The target is a family 8 glycosyl transferase from Cyanophyceae.

Target sequence: MNIAEKSFCFCTLALGEKYRLMVKELANDLQQYSSGTKLIVGTDKPNDFDSEPNIIAFKLNQQGVLHCYNDKRFVLEKALLNFKTAIYIDADTKIVETIPNDLLFPAGLIGCHKNMFEHITRYRPQDVEKLTKMSLKLNIKFEEAQWIGESLFIITKDAGKEQDFLKTWSKLATYSELRGMYSGEGNIMGLAAAKVGWQINKSESWDFLKQISQHLDASRQRSKQAFWSYFKSKLAYHYRLNKIRLLALKDFSFYYL

Starting nanobody, numbered sequentially along the chain: QVQLVESGGGLVQPGGSLRLSCAASGFDFEYYEMNWVRQPPGKGLEWVSGIFSVGGFETYADSVEGRFTIIRDNDKKMVYLQMTSLKTEDTAVYYCARELIIIIPNGLHFFEVEGQGTQVTVSS

Computed backbone of the complex, before any changes:
């Protein structure tokens, strides 16, 4: 008999050795501060976690053309298959206090949020036109769209809207990458939320999780790259770009017009 | 009721190719991640490849990456596994499966296998 201890899980990405090691530290924190809580990990080497009792790892290579930022959608799909609530948290995060078992998670998308137009005019003014065009293609009001913070957010099942949200996120990720927008997934998520009728809110549970976590921002350390590793990375970029170009032909009007 | 019917297996020489098919019915196919798993002779189930419901993106076990391609057709409710450069180690009964993670305390999980599978035999 399979019994989930909790209705919620944490989920994250761990691509490469550095992030796989950080995820083990995060899993240890969860073992200490949230006993019985599972961490679902999309990773290039799931067998590295065979000895970690609270990690459920699955194979995921980078799917994003240049960066893995939109690849978060795949760990959320996996998490929401078996959990009512999925808490996305960046792998380079430390949890420092006990997480109550009785946290409540409203249906929909919860996270740090701002009005999208105000956010992008301040931080990414070059993307305003592209995001406006995406909103028009989705038939949503751009002025009501929200940006969501990308390092900690929560999705709770909402009668199937969570599936439509993930599909919309995937379409927008492809649309954006075809146009050289490889980052800013919080804007893409915000448009997808608006499409399914979600109003992004902070909740008491998100505020608590934010208060007890520390994002370490360990992305600063770069490993030295051999020439062949750089060359392989460049080939992978072109492969992924051409893959989405071909995939997008199935809906030419949406992606190319 | 959920039904998954595998076909397309057979006997092939090393280096050869096969295409497996899986016909799905009884559930909202387009909303589920679909997978191929295999059972080599005398061994347990081993995951081969998966394809996400969101955007149709795929993943592969290291042992098959570059040789196998998973494809889904939501209109026909079909999943395919195109296998090339086959090796004797690929000999197994192949099953398609919906992605269901059955969580047991201590971190074990299982794929739910519904069909009878299709035999692939790679030998000279």
């Amino acid at each position: 008999m399979n019994i989930a201890e909790k209705s919620f899980c944490f989920c994250t990405l761990a691509l490469g050795e550095k992030y796989r090691l950080m995820v083990k530290e995060l899993a240890n924190d969860l073992q200490q501060y949230s006993s019985g809580t599972k961490l679902i990990v999309g990773t290039d080497k799931p067998n590295d976690f065979d000895s970690e009792p609270n990690i459920i790892a699955f194979k995921l290579n980078q799917q994003g053309v240049l960066h893995c930022y939109n690849d978060k959608r795949f760990v959320l799909e996996k998490a929401l298959l078996n959990f009512k609530t999925a808490i996305y948290i960046d792998a380079d995060t430390k949890i420092v206090e006990t997480i109550p078992n009785d946290l409540l998670f409203p249906a929909g998308l919860i996270g740090c949020h701002k009005n999208m137009f105000e956010h992008i005019t301040r931080y990414r003014p070059q993307d305003v036109e592209k995001l406006t065009k995406m909103s028009l293609k989705l038939n949503i009001k751009f002025e009501e769209a929200q940006w969501i913070g990308e390092s900690l957010f929560i999705i709770t099942k909402d009668a199937g809207k969570e599936q439509d949200f993930l599909k919309t996120w995937s379409k927008l990720a492809t649309y954006s990458e075809l146009r050289g927008m490889y980052s800013g997934e919080g804007n893409i998520m915000g448009l997808a939320a608006a499409k399914v009728g979600w109003q992004i809110n902070k909740s008491e549970s998100w505020d608590f999780l934010k208060q007890i976590s520390q994002h370490l921002d360990a992305s600063r350390q770069r490993s030295k790259q051999a020439f062949w590793s750089y060359f392989k990375s460049k080939l992978a970029y072109h492969y992924r770009l051409n893959k989405i170009r071909l995939l997008a032909l199935k809906d030419f009007s949406f992606y190319y017009l | 009721q959920v039904q998954l019917v595998e076909s397309g297996g057979g006997l092939v020489q090393p280096g050869g190719s096969l295409r497996l098919s899986c016909a799905a019915s009884g559930f909202d196919f387009e909303y589920y991640e679909m997978n191929w798993v295999r059972q080599p002779p005398g061994k347990g189930l081993e995951w081969v490849s998966g394809i996400f419901s969101v955007g149709g993106f795929e993943t592969y076990a290291d042992s098959v990456e570059g040789r196998f391609t998973i494809i889904r057709d939501n209109d026909k409710k079909m999943v395919y596994l195109q296998m090339t450069s086959l090796k004797t180690e690929d000999t197994a009964v192949y099953y398609c499966a919906r992605e269901l993670i059955i969580i047991i305390p201590n971190g074990l999980h299982f794929f739910e296998v519904e069909g009878q599978g299709t035999q692939v035999t790679v030998s000279s």

All structures and binding outcomes here are computed predictions, with no measured affinities behind them.

## Step 1: S53A

Binder S53 hydrogen-bonds to target E77 through both side chain and backbone. Does S53A give the target a stronger partner than the starting design?

Prediction: No, a weaker one. The variant has no reliable pose, but losing the hydroxyl that bonds to E77 is a plausible cause. The starting design remains the parent, the best design so far.

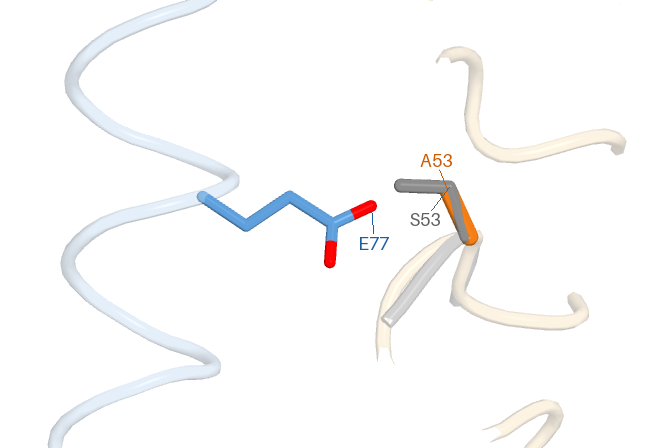
S53A beside target E77, with the old side chain gray, the new one orange and the target blue. Each close-up shows one of several predicted models, with close polar atoms joined by dashes; the description keeps to bonds found in a majority of the models.

## Step 2: Y31L+E58L

Binder Y31 rests against target Q163 and K167, while binder E58 makes a backbone hydrogen bond to Q63 and a salt bridge with K243. Could Y31L+E58L weaken the interaction?

Prediction: Yes, it likely does. No dependable pose emerges, and the cost could lie in the lost ring, the lost charge or both.

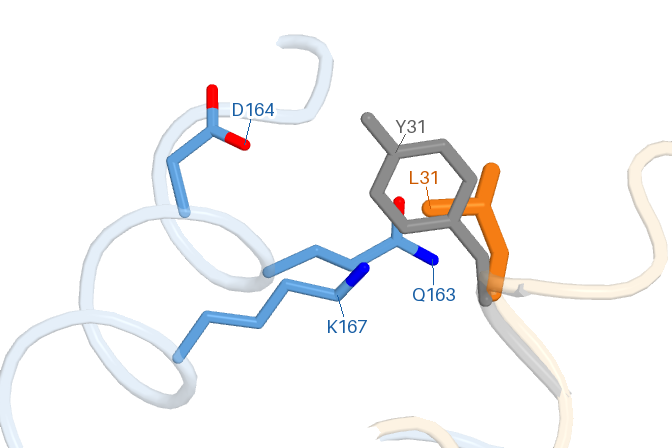
Y31L laid onto the parent's pose, near target Q163, D164 and K167.

## Step 3: F57L

Binder F57 lies against target Q63, F74 and I244. Does F57L make the association less stable?

Prediction: Yes, the modelled association is less stable. Leucine may cover this surface less well in the present arrangement, though the variant's placement is too uncertain to tell.

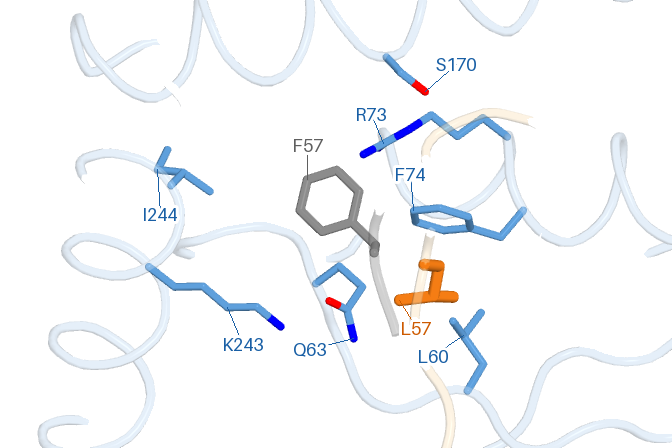
F57L among target residues including Q63, F74 and I244.

## Step 4: I101K+L108Q

Binder I101 contacts target K78 and N82, with a backbone hydrogen bond to the latter; binder L108 has no lasting contact. For binding, is I101K+L108Q an upgrade or a downgrade?

Prediction: A computed upgrade, and the variant becomes the parent. K101 only grazes N82, and Q108 finds no steady partner. Elsewhere, binder I102 now meets target I56, and binder H109 hydrogen-bonds to the backbone of target A57. The loop may sit better, but neither substitution can be credited alone.

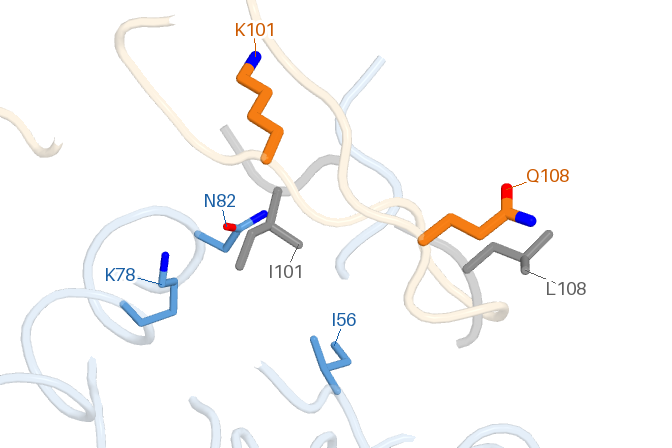
I101K+L108Q with target I56, K78 and N82.

## Step 5: F52L+P105E

Binder F52 nestles among target F58, L60, F74 and E77, while binder P105 skims K38 and P53. Is binding preserved, improved or reduced following F52L+P105E?

Prediction: Predicted binding is greatly reduced, with no trustworthy pose. Removing a ring from a largely hydrophobic patch seems the likelier cause, although replacing proline could also loosen its loop.

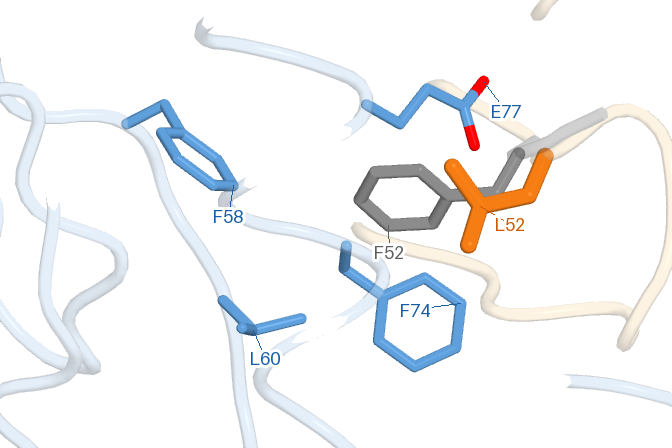
F52L laid onto the parent's pose, with target F58, L60, F74 and E77.

## Step 6: F52Y+H109G

Binder F52 occupies that same patch, and binder H109 touches target F58 and bonds to the A57 backbone. Does F52Y+H109G favour binding or disfavour it?

Prediction: It is expected to disfavour binding strongly. The variant cannot be placed reliably. Burying a tyrosine hydroxyl may be costly, and glycine removes the histidine side chain, but these effects cannot be separated.

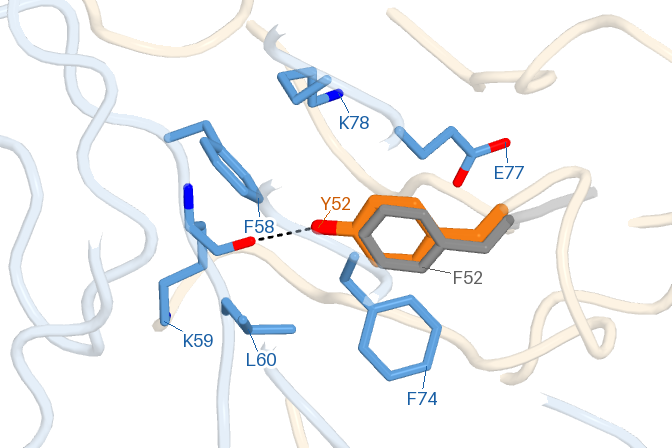
F52Y among target residues including F58, L60, F74 and E77.

## Step 7: G55T

Binder G55 makes only faint contact with target S170 and L247. Does G55T give the target a stronger partner than the parent?

Prediction: Yes, a far stronger predicted partner, which becomes the parent. T55 sits against target F74 and E77, hydrogen-bonding to E77 through side chain and backbone. Threonine probably fits because it offers a hydroxyl to the carboxylate and a methyl group to the ring.

The pose also shifts. Binder F52 trades target L60 for K78, binder V54 reaches Q163, and binder F57 picks up L60. Binder E30 loses a salt bridge with target K167, and binder S53 loses its side-chain bond to E77.

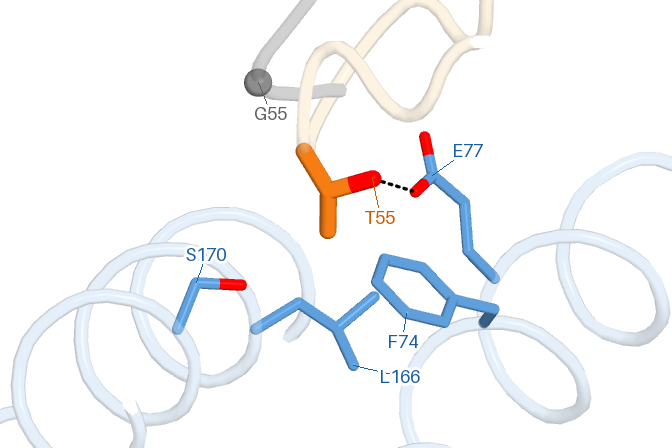
G55T with target F74, E77, L166 and S170, the old binder laid onto the new pose.

## Step 8: V54Y

Binder V54 touches target E77, Q163, L166 and K167, and its backbone bonds to E77. Could V54Y weaken the interaction?

Prediction: Yes, weakening is expected. Y54 keeps the backbone bond and exchanges target K167 for L81. Binder T55 gains target L166 but loses F74, and binder T59 loses a hydrogen bond to the target K59 backbone. The ring may be too bulky for a site that suits valine.

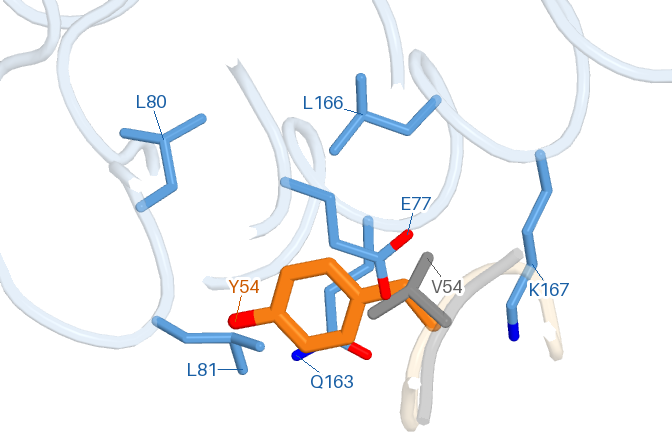
V54Y among target residues including E77, L81, Q163 and L166.

## Step 9: F57L

In the current parent, binder F57 contacts target L60, Q63 and F74. Does F57L make this association less stable?

Prediction: No, computed stability is about the same, and the parent stays. L57 keeps those partners, although binder T59 loses its bond to the target K59 backbone. The contrast with step 3 suggests that the shifted pose makes the ring dispensable.

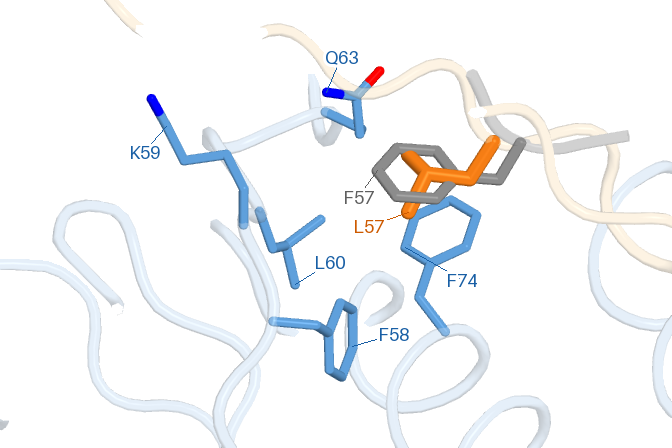
F57L with target F58, K59, L60, Q63 and F74.

## Step 10: K101E

Binder K101 now rests on target M1 and N82. For binding, is K101E an upgrade or a downgrade?

Prediction: A predicted downgrade. E101 loses those contacts and merely brushes target I56. Glutamate may offer less useful nonpolar surface than lysine or isoleucine; no lost salt bridge explains the result.

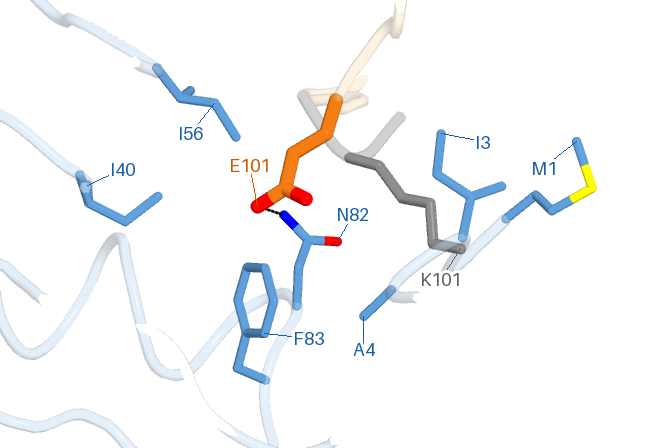
K101E among target residues including M1, I56 and N82.

## Step 11: L100N+H109P

Neither L100 nor H109 of the binder touches the target consistently in this parent. Is binding preserved, improved or reduced following L100N+H109P?

Prediction: Modelled binding is preserved, and the parent is kept. N100 grazes target N82, and P109 grazes I56. Binder E33 and T55 gain contacts with target L81 and L166, respectively, to no clear benefit. Both substituted positions appear peripheral in this pose.

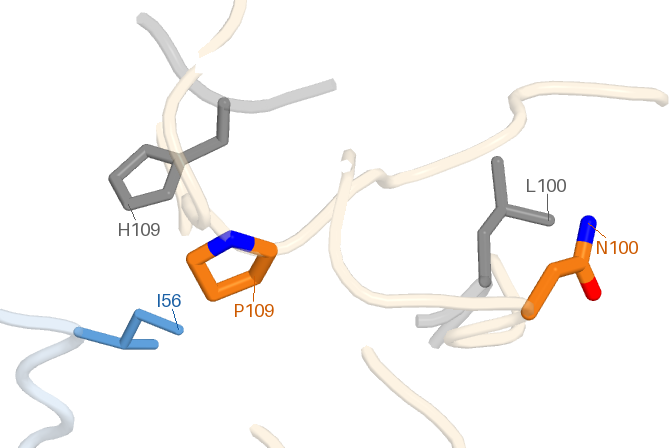
L100N+H109P with target I56, the old binder laid onto the new pose.

## Step 12: E33N+F57L

Binder E33 forms a salt bridge with target K78, and binder F57 lies on L60, Q63 and F74. Does E33N+F57L favour binding or disfavour it?

Prediction: It is predicted to favour binding, and both substitutions carry forward. N33 lightly touches target E77 and L81, while L57 retains the ring's partners. Binder T55 gains target R73, and binder T59 loses its bond to the target K59 backbone.

F57L alone is neutral on the same parent, which points to E33N. E33 sits near the negative target E77 in the starting design, so relief of repulsion may outweigh the lost salt bridge.

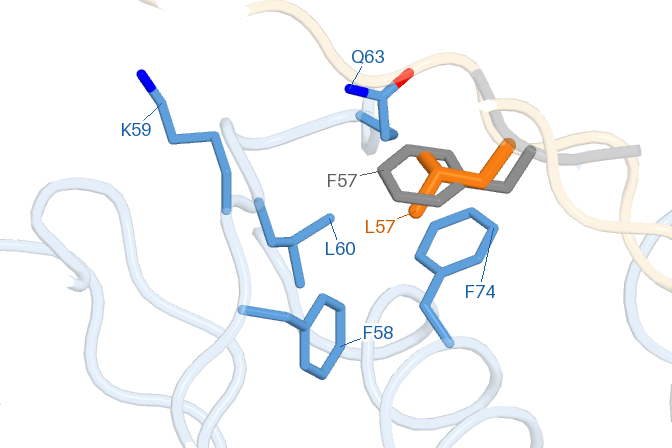
F57L beside target residues including L60, Q63 and F74.

## Step 13: E99Y+N106Q

Binder E99 forms a salt bridge with target K78 and leans on L81, while binder N106 just reaches D50. Does E99Y+N106Q give the target a stronger partner than the parent?

Prediction: No, a far weaker one is expected. Y99 keeps L81 but loses the salt bridge, and Q106 remains marginal. Binder E65 gains a salt bridge with target K59. Leaving K78 without an acidic binder partner is the likeliest cause, though E99Y is not tested alone.

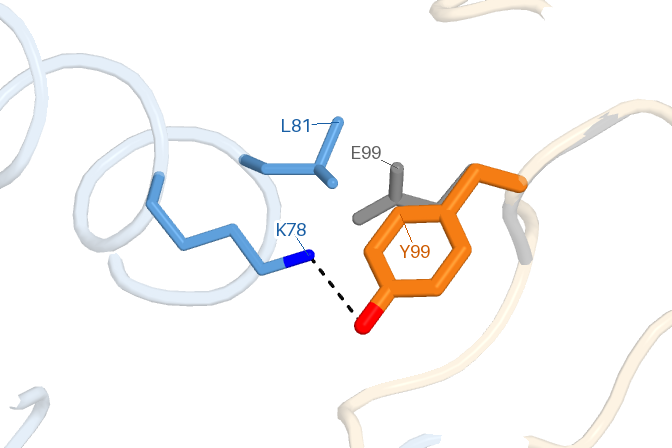
E99Y with target K78 and L81.

## Step 14: V54Y

Binder V54 still contacts target E77, Q163, L166 and K167, with its backbone bonded to E77. Could V54Y weaken this parent's interaction?

Prediction: Yes, it likely weakens it. Y54 keeps all those contacts and adds a hydrogen bond to Q163, while binder E65 gains a salt bridge with target K59. The contacts do not explain the decline, though crowding would fit both tyrosine results.

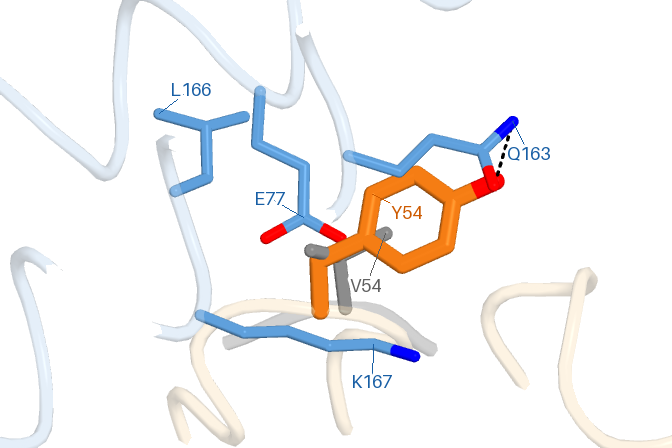
V54Y with target E77, Q163, L166 and K167.

## Step 15: S53A

Binder S53 now only brushes target E77. Does S53A make the association less stable?

Prediction: No, predicted stability is about the same, so the parent keeps serine. A53 bonds to E77 through its backbone. Unlike in step 1, the hydroxyl seems expendable, probably because binder T55 now supplies one.

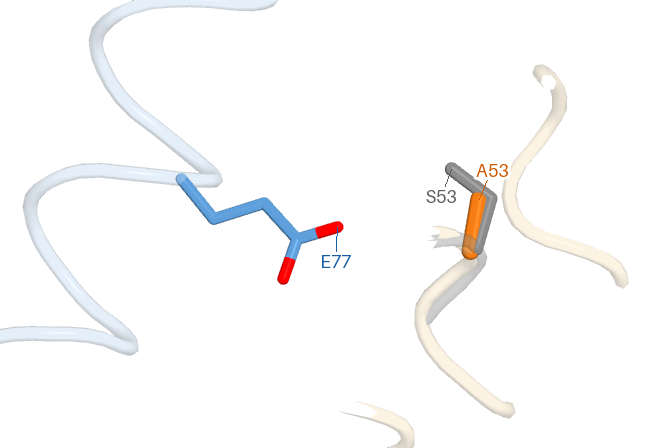
S53A next to target E77.

## What the target wants

The best design comes from step 12 and carries E33N+G55T+F57L+I101K+L108Q. It is predicted to bind far better than the start, with a confidently modelled interface.

Its sequence: QVQLVESGGGLVQPGGSLRLSCAASGFDFEYYNMNWVRQPPGKGLEWVSGIFSVTGLETYADSVEGRFTIIRDNDKKMVYLQMTSLKTEDTAVYYCARELKIIIPNGQHFFEVEGQGTQVTVSS

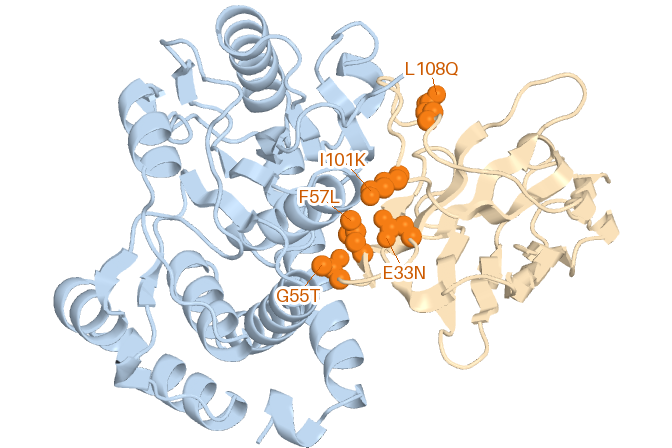
The whole final complex, with the target pale blue, the binder pale orange and side chains that differ from the start as orange spheres.

The predictions favour a binder centred on the target helix bearing F74, E77 and K78. On the binder, that means threonine at 55 for packing and hydrogen bonding, compact valine at 54 and, judging from paired substitutions, phenylalanine at 52 and an acidic side chain at 99 facing target K78. Neutral asparagine appears preferable to glutamate at 33, and leucine suffices at 57 once T55 is present. Binder W47 and D62 engage target K59, and binder E65 bonds to N61, though these positions are untested.

The predictions argue against tyrosine at binder position 54, glutamate at 101, and trimming S53 or F57 in the starting pose. Replacing binder F52 or E99 looks riskiest, since every variant that does so suffers a large predicted loss.